User: The target is Arabidopsis RNA polymerase II C-terminal domain phosphatase-like 3 (CPL3): FASQKLSLVLDIDHTLLNSAKFNEVESRHEEILRKKEEQDREKPYRHLFRFLHMGMWTKLRPGIWNFLEKASKLYELHLYTMGNKLYATEMAKLLDPKGVLFNGRVISKGDDGDPLDGDERVPKSKDLEGVMGMESSVVIIDDSVRVWPQHKMNLIAVERYLYFPCSRRQFGLLGPSLLEL

The starting binder is a nanobody, numbered sequentially along its chain: EVQLVESGGGLVQPGGSLTLSCAASGFTFSHYWLAWYRQAPGKKRELVAGSYSGGSTTYDDSVKGRFTISRDNAKNSVYLQMNSLRAEDTAVYYCARMWTSSGGGYRDVWGQGTLVTVSS

Backbone model:
């Protein structure tokens, strides 16, 4: 039999992980992060990464490794980000080090559009162009409803994953981030 | 105000070379990823080469071995050395400051572009 998997379209930022640039992290928080990252290295499945070459920290959402393993058995997985190809490629490598989950099904929208048209503060929308299969057979997991104007019936909205204080501030939220708890 | 200004485009014969330059201002240059993109007539914009803030580089397969991206943090400039040019390299080339996921919204910043025409 041919496999009859549904397609699962996964947003990256604030859905599967949270990232912060080095210059957005206060010194006292960086000290905590470096200690946590050293401890995290000793675990079989890492969740906190310091990427010197990219100049950023990345924290994976708890349970992501088990989720991806189980989801890959039930769905054909796609990553779909409003970010650029440089970032999408690095996050895909991080989430799929053996290259067996996504198999090149990584869509980055940040590279599209006319540089003269966009206010850099207005996000573009996502659609299912480039996602194989019938539209009715696609499930979308994303923290942002607004970026899916045409596919809301397919969307499972999740709570934003905001680990870093700078990420909470970017969304105008008060109170401590998960790092600070 | 964030600005990126490209220069160095022009007409060149197949097999020739050009160096594109991009002068940046209005942000802390060394903290950001820089990239060159290109857009040929009737085609989508595509990534050509990237320079991460930590010093690593990456290239589209179609230009590996022919193009070299470099940056000079002291001059707030990023360059694209293009060698062994082919007709399919004809495009408007854009310099970009890349967003790296540090919060709400995606905010890549683009220059106005410089035209490269490869024709005999």
């Amino acid at each position: 039999f041919a496999s009859q998997k549904l397609s699962l379209v996964l947003d990256i930022d604030h859905t599967l992980l949270n990232s912060a640039k080095f210059n957005e992290v206060e010194s006292r928080h960086e000290e905590i992060l470096r200690k946590k990252e050293e401890q995290d290295r000793e675990k079989p499945y890492r969740h906190l990464f310091r990427f010197l070459h990219m100049g950023m920290w990345t924290k994976l959402r708890p349970g992501i490794w088990n989720f991806l393993e189980k989801a890959s058995k039930l769905y054909e997985l796609h990553l779909y980000t409003m970010g650029n190809k440089l970032y999408a490629t690095e996050m895909a490598k991080l989430l799929d080090p053996k290259g067996v989950l996504f198999n090149g099904r990584v869509i980055s929208k940040g590279d599209d559009g006319d540089p003269l048209d966009g206010d850099e503060r207005v996000p573009k929308s996502k659609d299912l162009e480039g996602v194989m299969g019938m539209e009715s057979s696609v499930v979308i997991i994303d923290d942002s409803v607004r970026v899916w104007p045409q596919h809301k019936m397919n969307l499972i909205a999740v709570e934003r994953y905001l680990y870093f204080p700078c990420s909470r501030r970017q969304f105008g939220l008060l109170g401590p981030s998960l790092l600070e708890l | 105000e964030v600005q990126l200004v490209e220069s160095g485009g022009g007409l060149v014969q197949p097999g020739g070379s050009l160096t594109l330059s991009c002068a940046a201002s209005g942000f802390t240059f060394s903290h950001y990823w820089l990239a060159w993109y290109r857009q040929a007539p009737g085609k989508k914009r595509e990534l050509v080469a990237g320079s991460y803030s930590g010093g690593s580089t990456t290239y589209d397969d179609s230009v590996k071995g022919r193009f070299t991206i470099s940056r000079d943090n002291a001059k707030n400039s990023v360059y694209l050395q293009m060698n062994s040019l082919r007709a399919e390299d004809t495009a408007v080339y854009y310099c970009a400051r890349m967003w790296t996921s540090s919060g709400g919204g995606y905010r890549d910043v683009w220059g106005q572009g410089t035209l490269v025409t490869v024709s005999s």

Where does it sit?

Expert: All structures and outcomes here are predictions, not measurements. The nanobody covers a hydrophobic patch formed by target Met54, Met56, Leu86 and Tyr87, and reaches polar target residues including Lys21, Glu24, Asn84 and Asp111. The starting design is our reference until a variant beats it.

User: Does M98V/S101Q undermine what the reference does well?

Expert: Yes, predicted binding is far worse. In the reference's CDR3, Met98 rests against target Asn84, and Ser101 hydrogen-bonds to target Asp13 and Tyr87. The variant cannot be placed reliably, and this trial cannot separate the two changes.

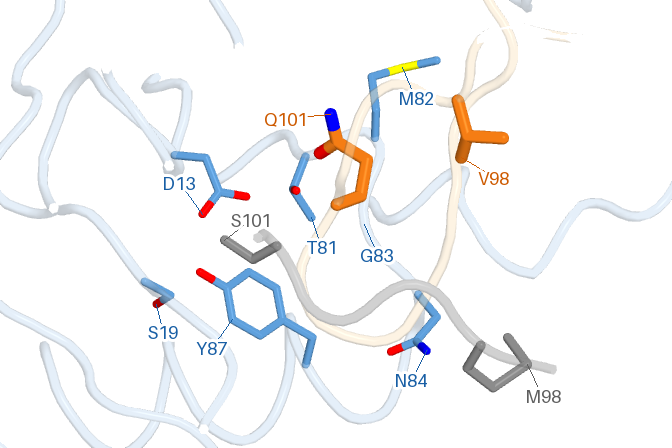
M98V/S101Q is shown near target Asp13, Asn84 and Tyr87, with old side chains gray, new ones orange and target residues blue. In every panel, a dashed line is a polar contact in that particular model; the text counts only contacts that most of the models share.

User: Does G54W enhance affinity?

Expert: No, predicted affinity is greatly diminished. Gly54 in CDR2 only brushes target Leu52 and His53, and the variant has no dependable pose. Tryptophan may be too bulky here, or the loop may need glycine's flexibility.

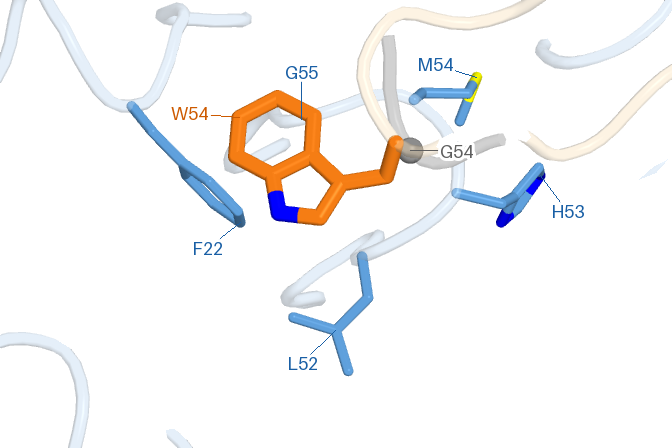
G54W is shown with target Leu52, His53 and Met54.

User: With M98G/V109H, does the binder hold on any differently?

Expert: Yes, it is predicted to hold less well, in a different pose. Gly98 has no side chain to replace methionine's contact with target Asn84, which may explain the loss. Binder position 109 makes no lasting target contact as either residue, though it could influence the loop's shape.

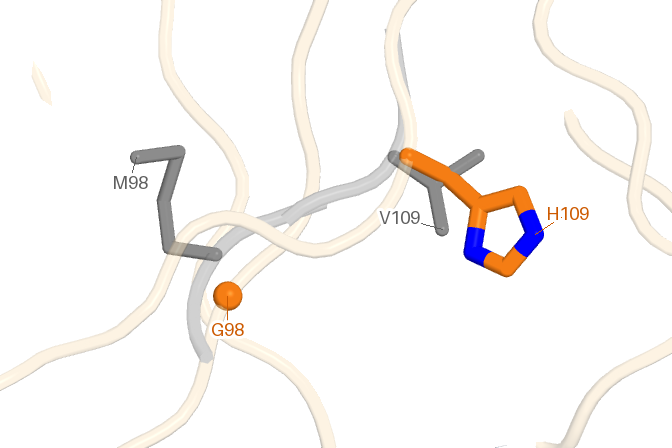
M98G/V109H is shown with the old binder laid onto the new pose and no target residue close enough to draw.

User: Is Y52F/M98L an improvement?

Expert: Yes, predicted binding improves, and this becomes the reference. Phe52 in CDR2 gives up tyrosine's hydrogen bond to target Glu90 but still lies against target Met54, Leu86 and Glu90. Leu98 keeps the contact with target Asn84 and also reaches Leu86. A better hydrophobic fit is plausible, though neither change can take the credit alone.

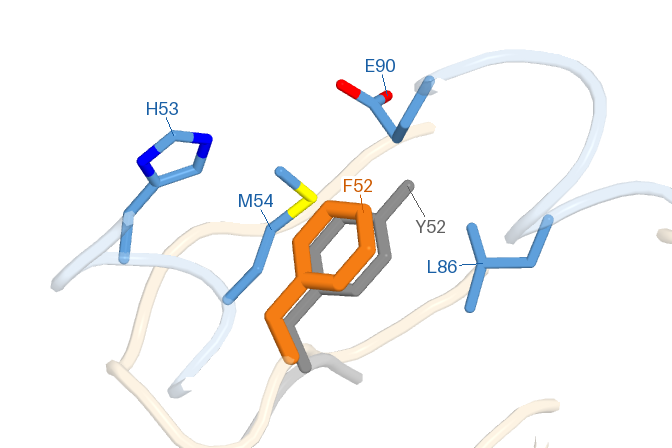
Y52F is shown with target His53, Met54, Leu86 and Glu90.

User: Does F52S/L98M undermine the new reference?

Expert: Yes, modelled binding falls sharply, with no reliable pose. Serine removes the ring that covers target Met54 and Leu86. Since Met98 merely restores the starting residue, the size of the drop suggests that the ring matters.

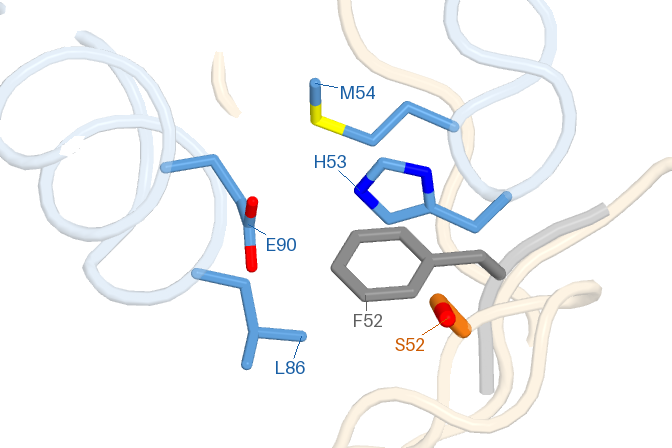
F52S is shown with target His53, Met54, Leu86 and Glu90.

User: Does Y32D/L98M show enhanced affinity?

Expert: No, computed affinity is much lower. Tyr32 in CDR1 has no persistent target contact and the variant's placement is uncertain, so contacts explain little. Tyrosine might support the binder's own loops, and losing Leu98 may add to the cost.

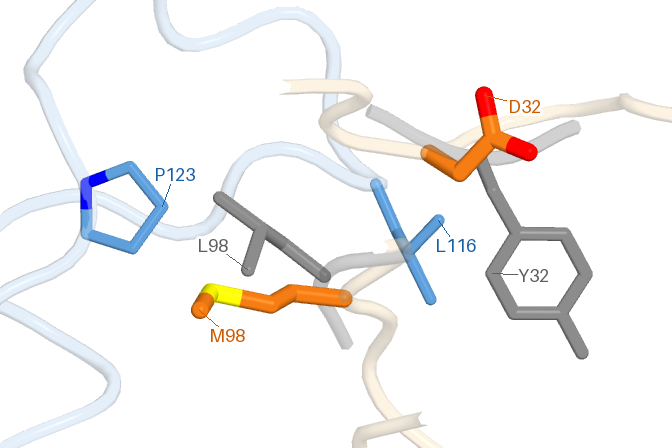
Y32D/L98M is shown near target Leu116 and Pro123, with the old binder laid onto the new pose.

User: Does W33M/L98M alter the binder's hold?

Expert: Yes, the predicted hold is far weaker, and no trustworthy pose emerges. Trp33 in CDR1 spans target Met54, Met56, Leu86 and Tyr87 and hydrogen-bonds to the Met54 backbone. Methionine offers neither the broad ring nor its hydrogen-bond donor, a likely cause, although L98M may contribute.

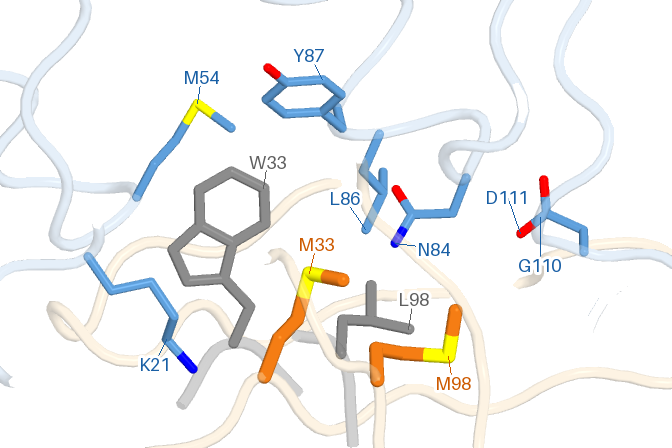
W33M/L98M is shown with target Met54, Asn84, Leu86 and Tyr87.

User: Does W99E improve binding?

Expert: Yes, it is a predicted improvement and is carried forward. In the reference, Trp99 in CDR3 only grazes target Lys21. Glu99 forms a salt bridge with that lysine, and its backbone hydrogen-bonds to target Asn84. The charge pairing seems to outweigh repulsion from nearby target Glu24. Loop adjustments may help too: binder Gly103 and Gly105 gain backbone hydrogen bonds to target Gly83 and Met82, while binder Tyr106 loses its packing there.

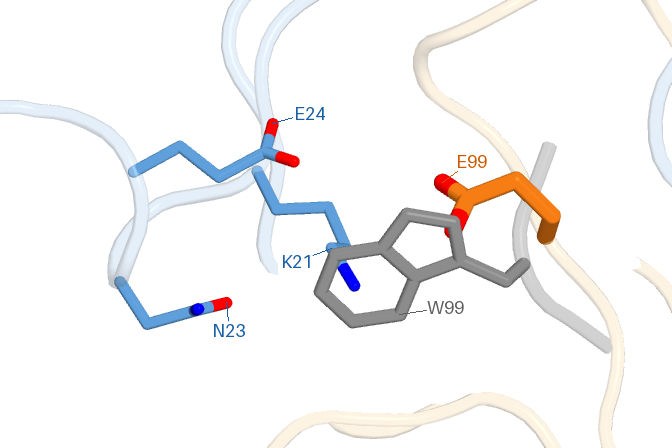
W99E is shown with target Lys21, Asn23 and Glu24.

User: Does L98N undermine that reference?

Expert: Yes, predicted binding is worse. Asn98 still touches target Asn84 but loses leucine's contact with target Leu86. The two side chains are similar in size, so hydrophobic character probably counts here, though contacts also shift elsewhere.

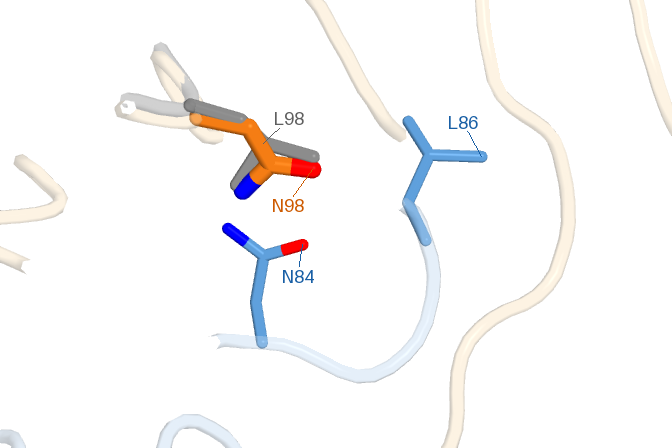
L98N is shown with target Asn84 and Leu86.

User: Does R107L enhance affinity?

Expert: Yes, predicted affinity is enhanced, making this the reference. Arg107 in CDR3 only skims target Gln170, and Leu107 sits just as lightly beside target Asn84, Gly110, Asp111 and Val122, so direct contacts do not explain the gain. Elsewhere, binder His31, Arg45 and Leu47 gain contacts, while Glu99, Thr100 and Gly103 lose some. The benefit may come from how the whole binder settles.

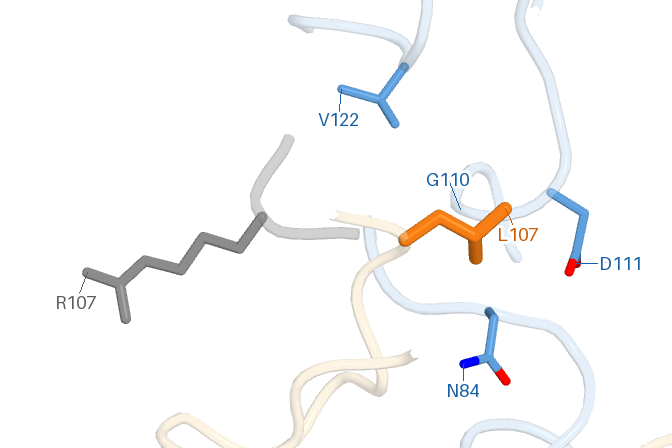
R107L is shown near target Asn84, Gly110, Asp111 and Val122, with the old binder laid onto the new pose.

User: If we swap in W33L/T58Y, is the hold any different?

Expert: Yes, it is expected to be much weaker. Of tryptophan's partners, Leu33 retains only target Leu86, and the hydrogen bond to target Met54 disappears. Position 58 in CDR2 touches that same leucine as either threonine or tyrosine. Together with the W33M/L98M trial, this points toward a need for Trp33, though neither trial isolates it.

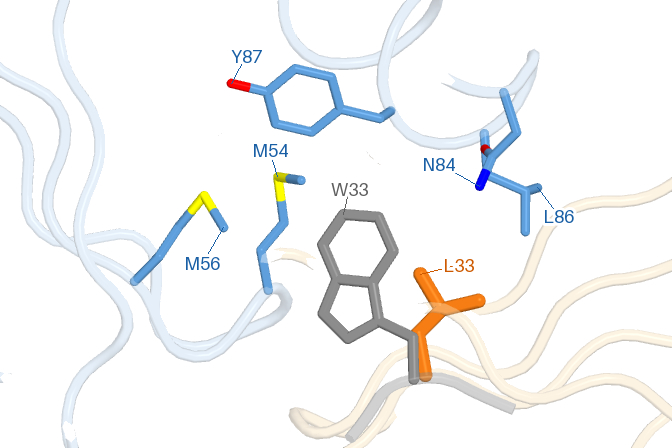
W33L is shown with target Met54, Met56, Leu86 and Tyr87.

User: Does S102Y/G105Y represent an improvement?

Expert: No, it is a large predicted regression. In CDR3, Ser102 lightly meets target Asp13, His14 and Gln170, and the Gly105 backbone hydrogen-bonds to target Asn84. Tyr102 now presses against target Glu24, Cys166, Ser167 and Gln170, and Tyr105 against target Met56 and Tyr87. However, binder His31, Arg45 and Leu47 lose contacts, so the added bulk may unseat other parts of the interface.

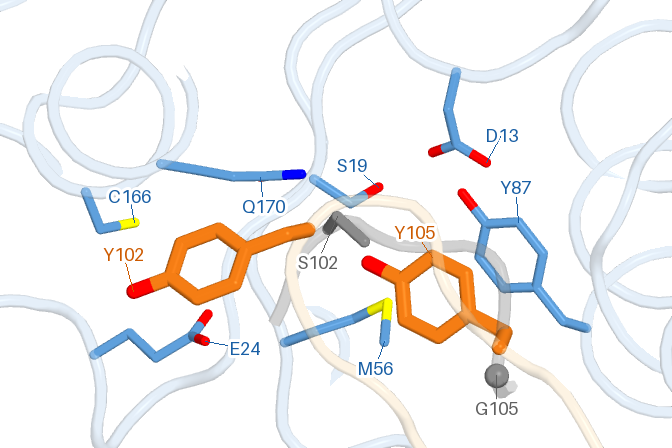
S102Y/G105Y is shown with target Glu24, Met56, Tyr87, Cys166 and Gln170.

User: Does H31S/Y32A undermine the reference?

Expert: Yes, computed binding is far worse. His31 in CDR1 hydrogen-bonds to target Lys21 and Asn23, whereas Ser31 scarcely reaches Asn23. Ala32 loses tyrosine's faint contact with target Lys21, and neighbouring Trp33 comes away from target Leu86. Either change could be disturbing the loop.

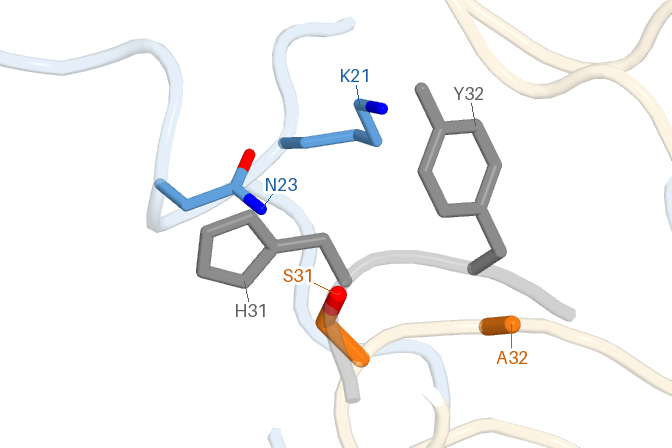
H31S/Y32A is shown with target Lys21 and Asn23.

User: Does S101Q alone enhance affinity?

Expert: No, predicted affinity is comparable, so the reference stays. Ser101 hydrogen-bonds to target Glu24 and Gln170, while Gln101 packs against both, apparently an even trade. This hints that M98V is the costly half of M98V/S101Q, although the surrounding sequence and contacts differ.

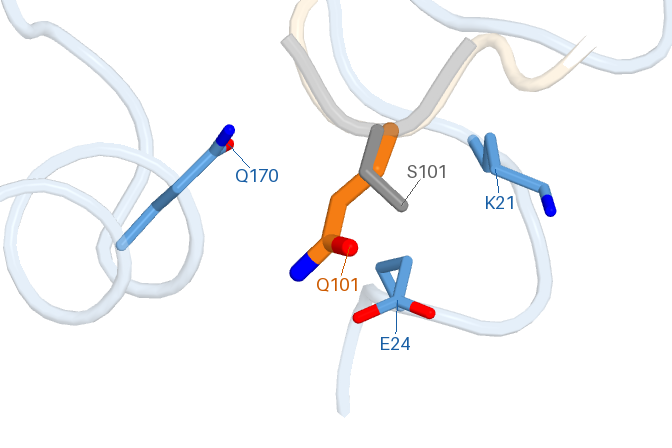
S101Q is shown with target Lys21, Glu24 and Gln170.

User: Which design ranks best overall?

Expert: The one carrying Y52F/M98L/W99E/R107L, predicted to bind far better than the start: EVQLVESGGGLVQPGGSLTLSCAASGFTFSHYWLAWYRQAPGKKRELVAGSFSGGSTTYDDSVKGRFTISRDNAKNSVYLQMNSLRAEDTAVYYCARLETSSGGGYLDVWGQGTLVTVSS

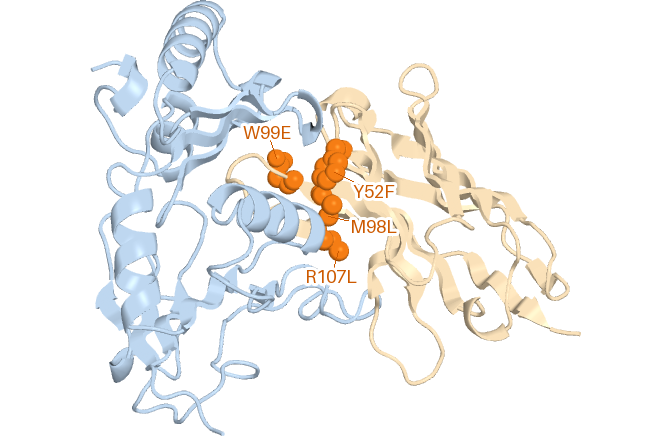
The whole complex shows the target in pale blue and the binder in pale orange, with the Y52F/M98L/W99E/R107L side chains as orange spheres.

User: What does this target want from a binder?

Expert: The predictions favor aromatic side chains over target Met54 and Leu86, supplied by binder Trp33 and Phe52. At the polar edge, they favor an acidic residue at binder position 99 facing target Lys21, with binder His31 hydrogen-bonding to target Asn23. Framework Tyr37 and Arg45 add hydrogen bonds to the target loop around Asp111.

Leucine is preferred over asparagine at binder position 98 and over arginine at 107. Neither leucine is a firm contact in the best design, so their role may be partly to shape CDR3. Binder position 101 accepts serine or glutamine.

The predictions argue against tryptophan at binder position 54, paired tyrosines at 102 and 105, and variants that strip the rings from 31 to 33 or from 52. Extra local contacts appear to be of little use when the rest of the interface loses its fit.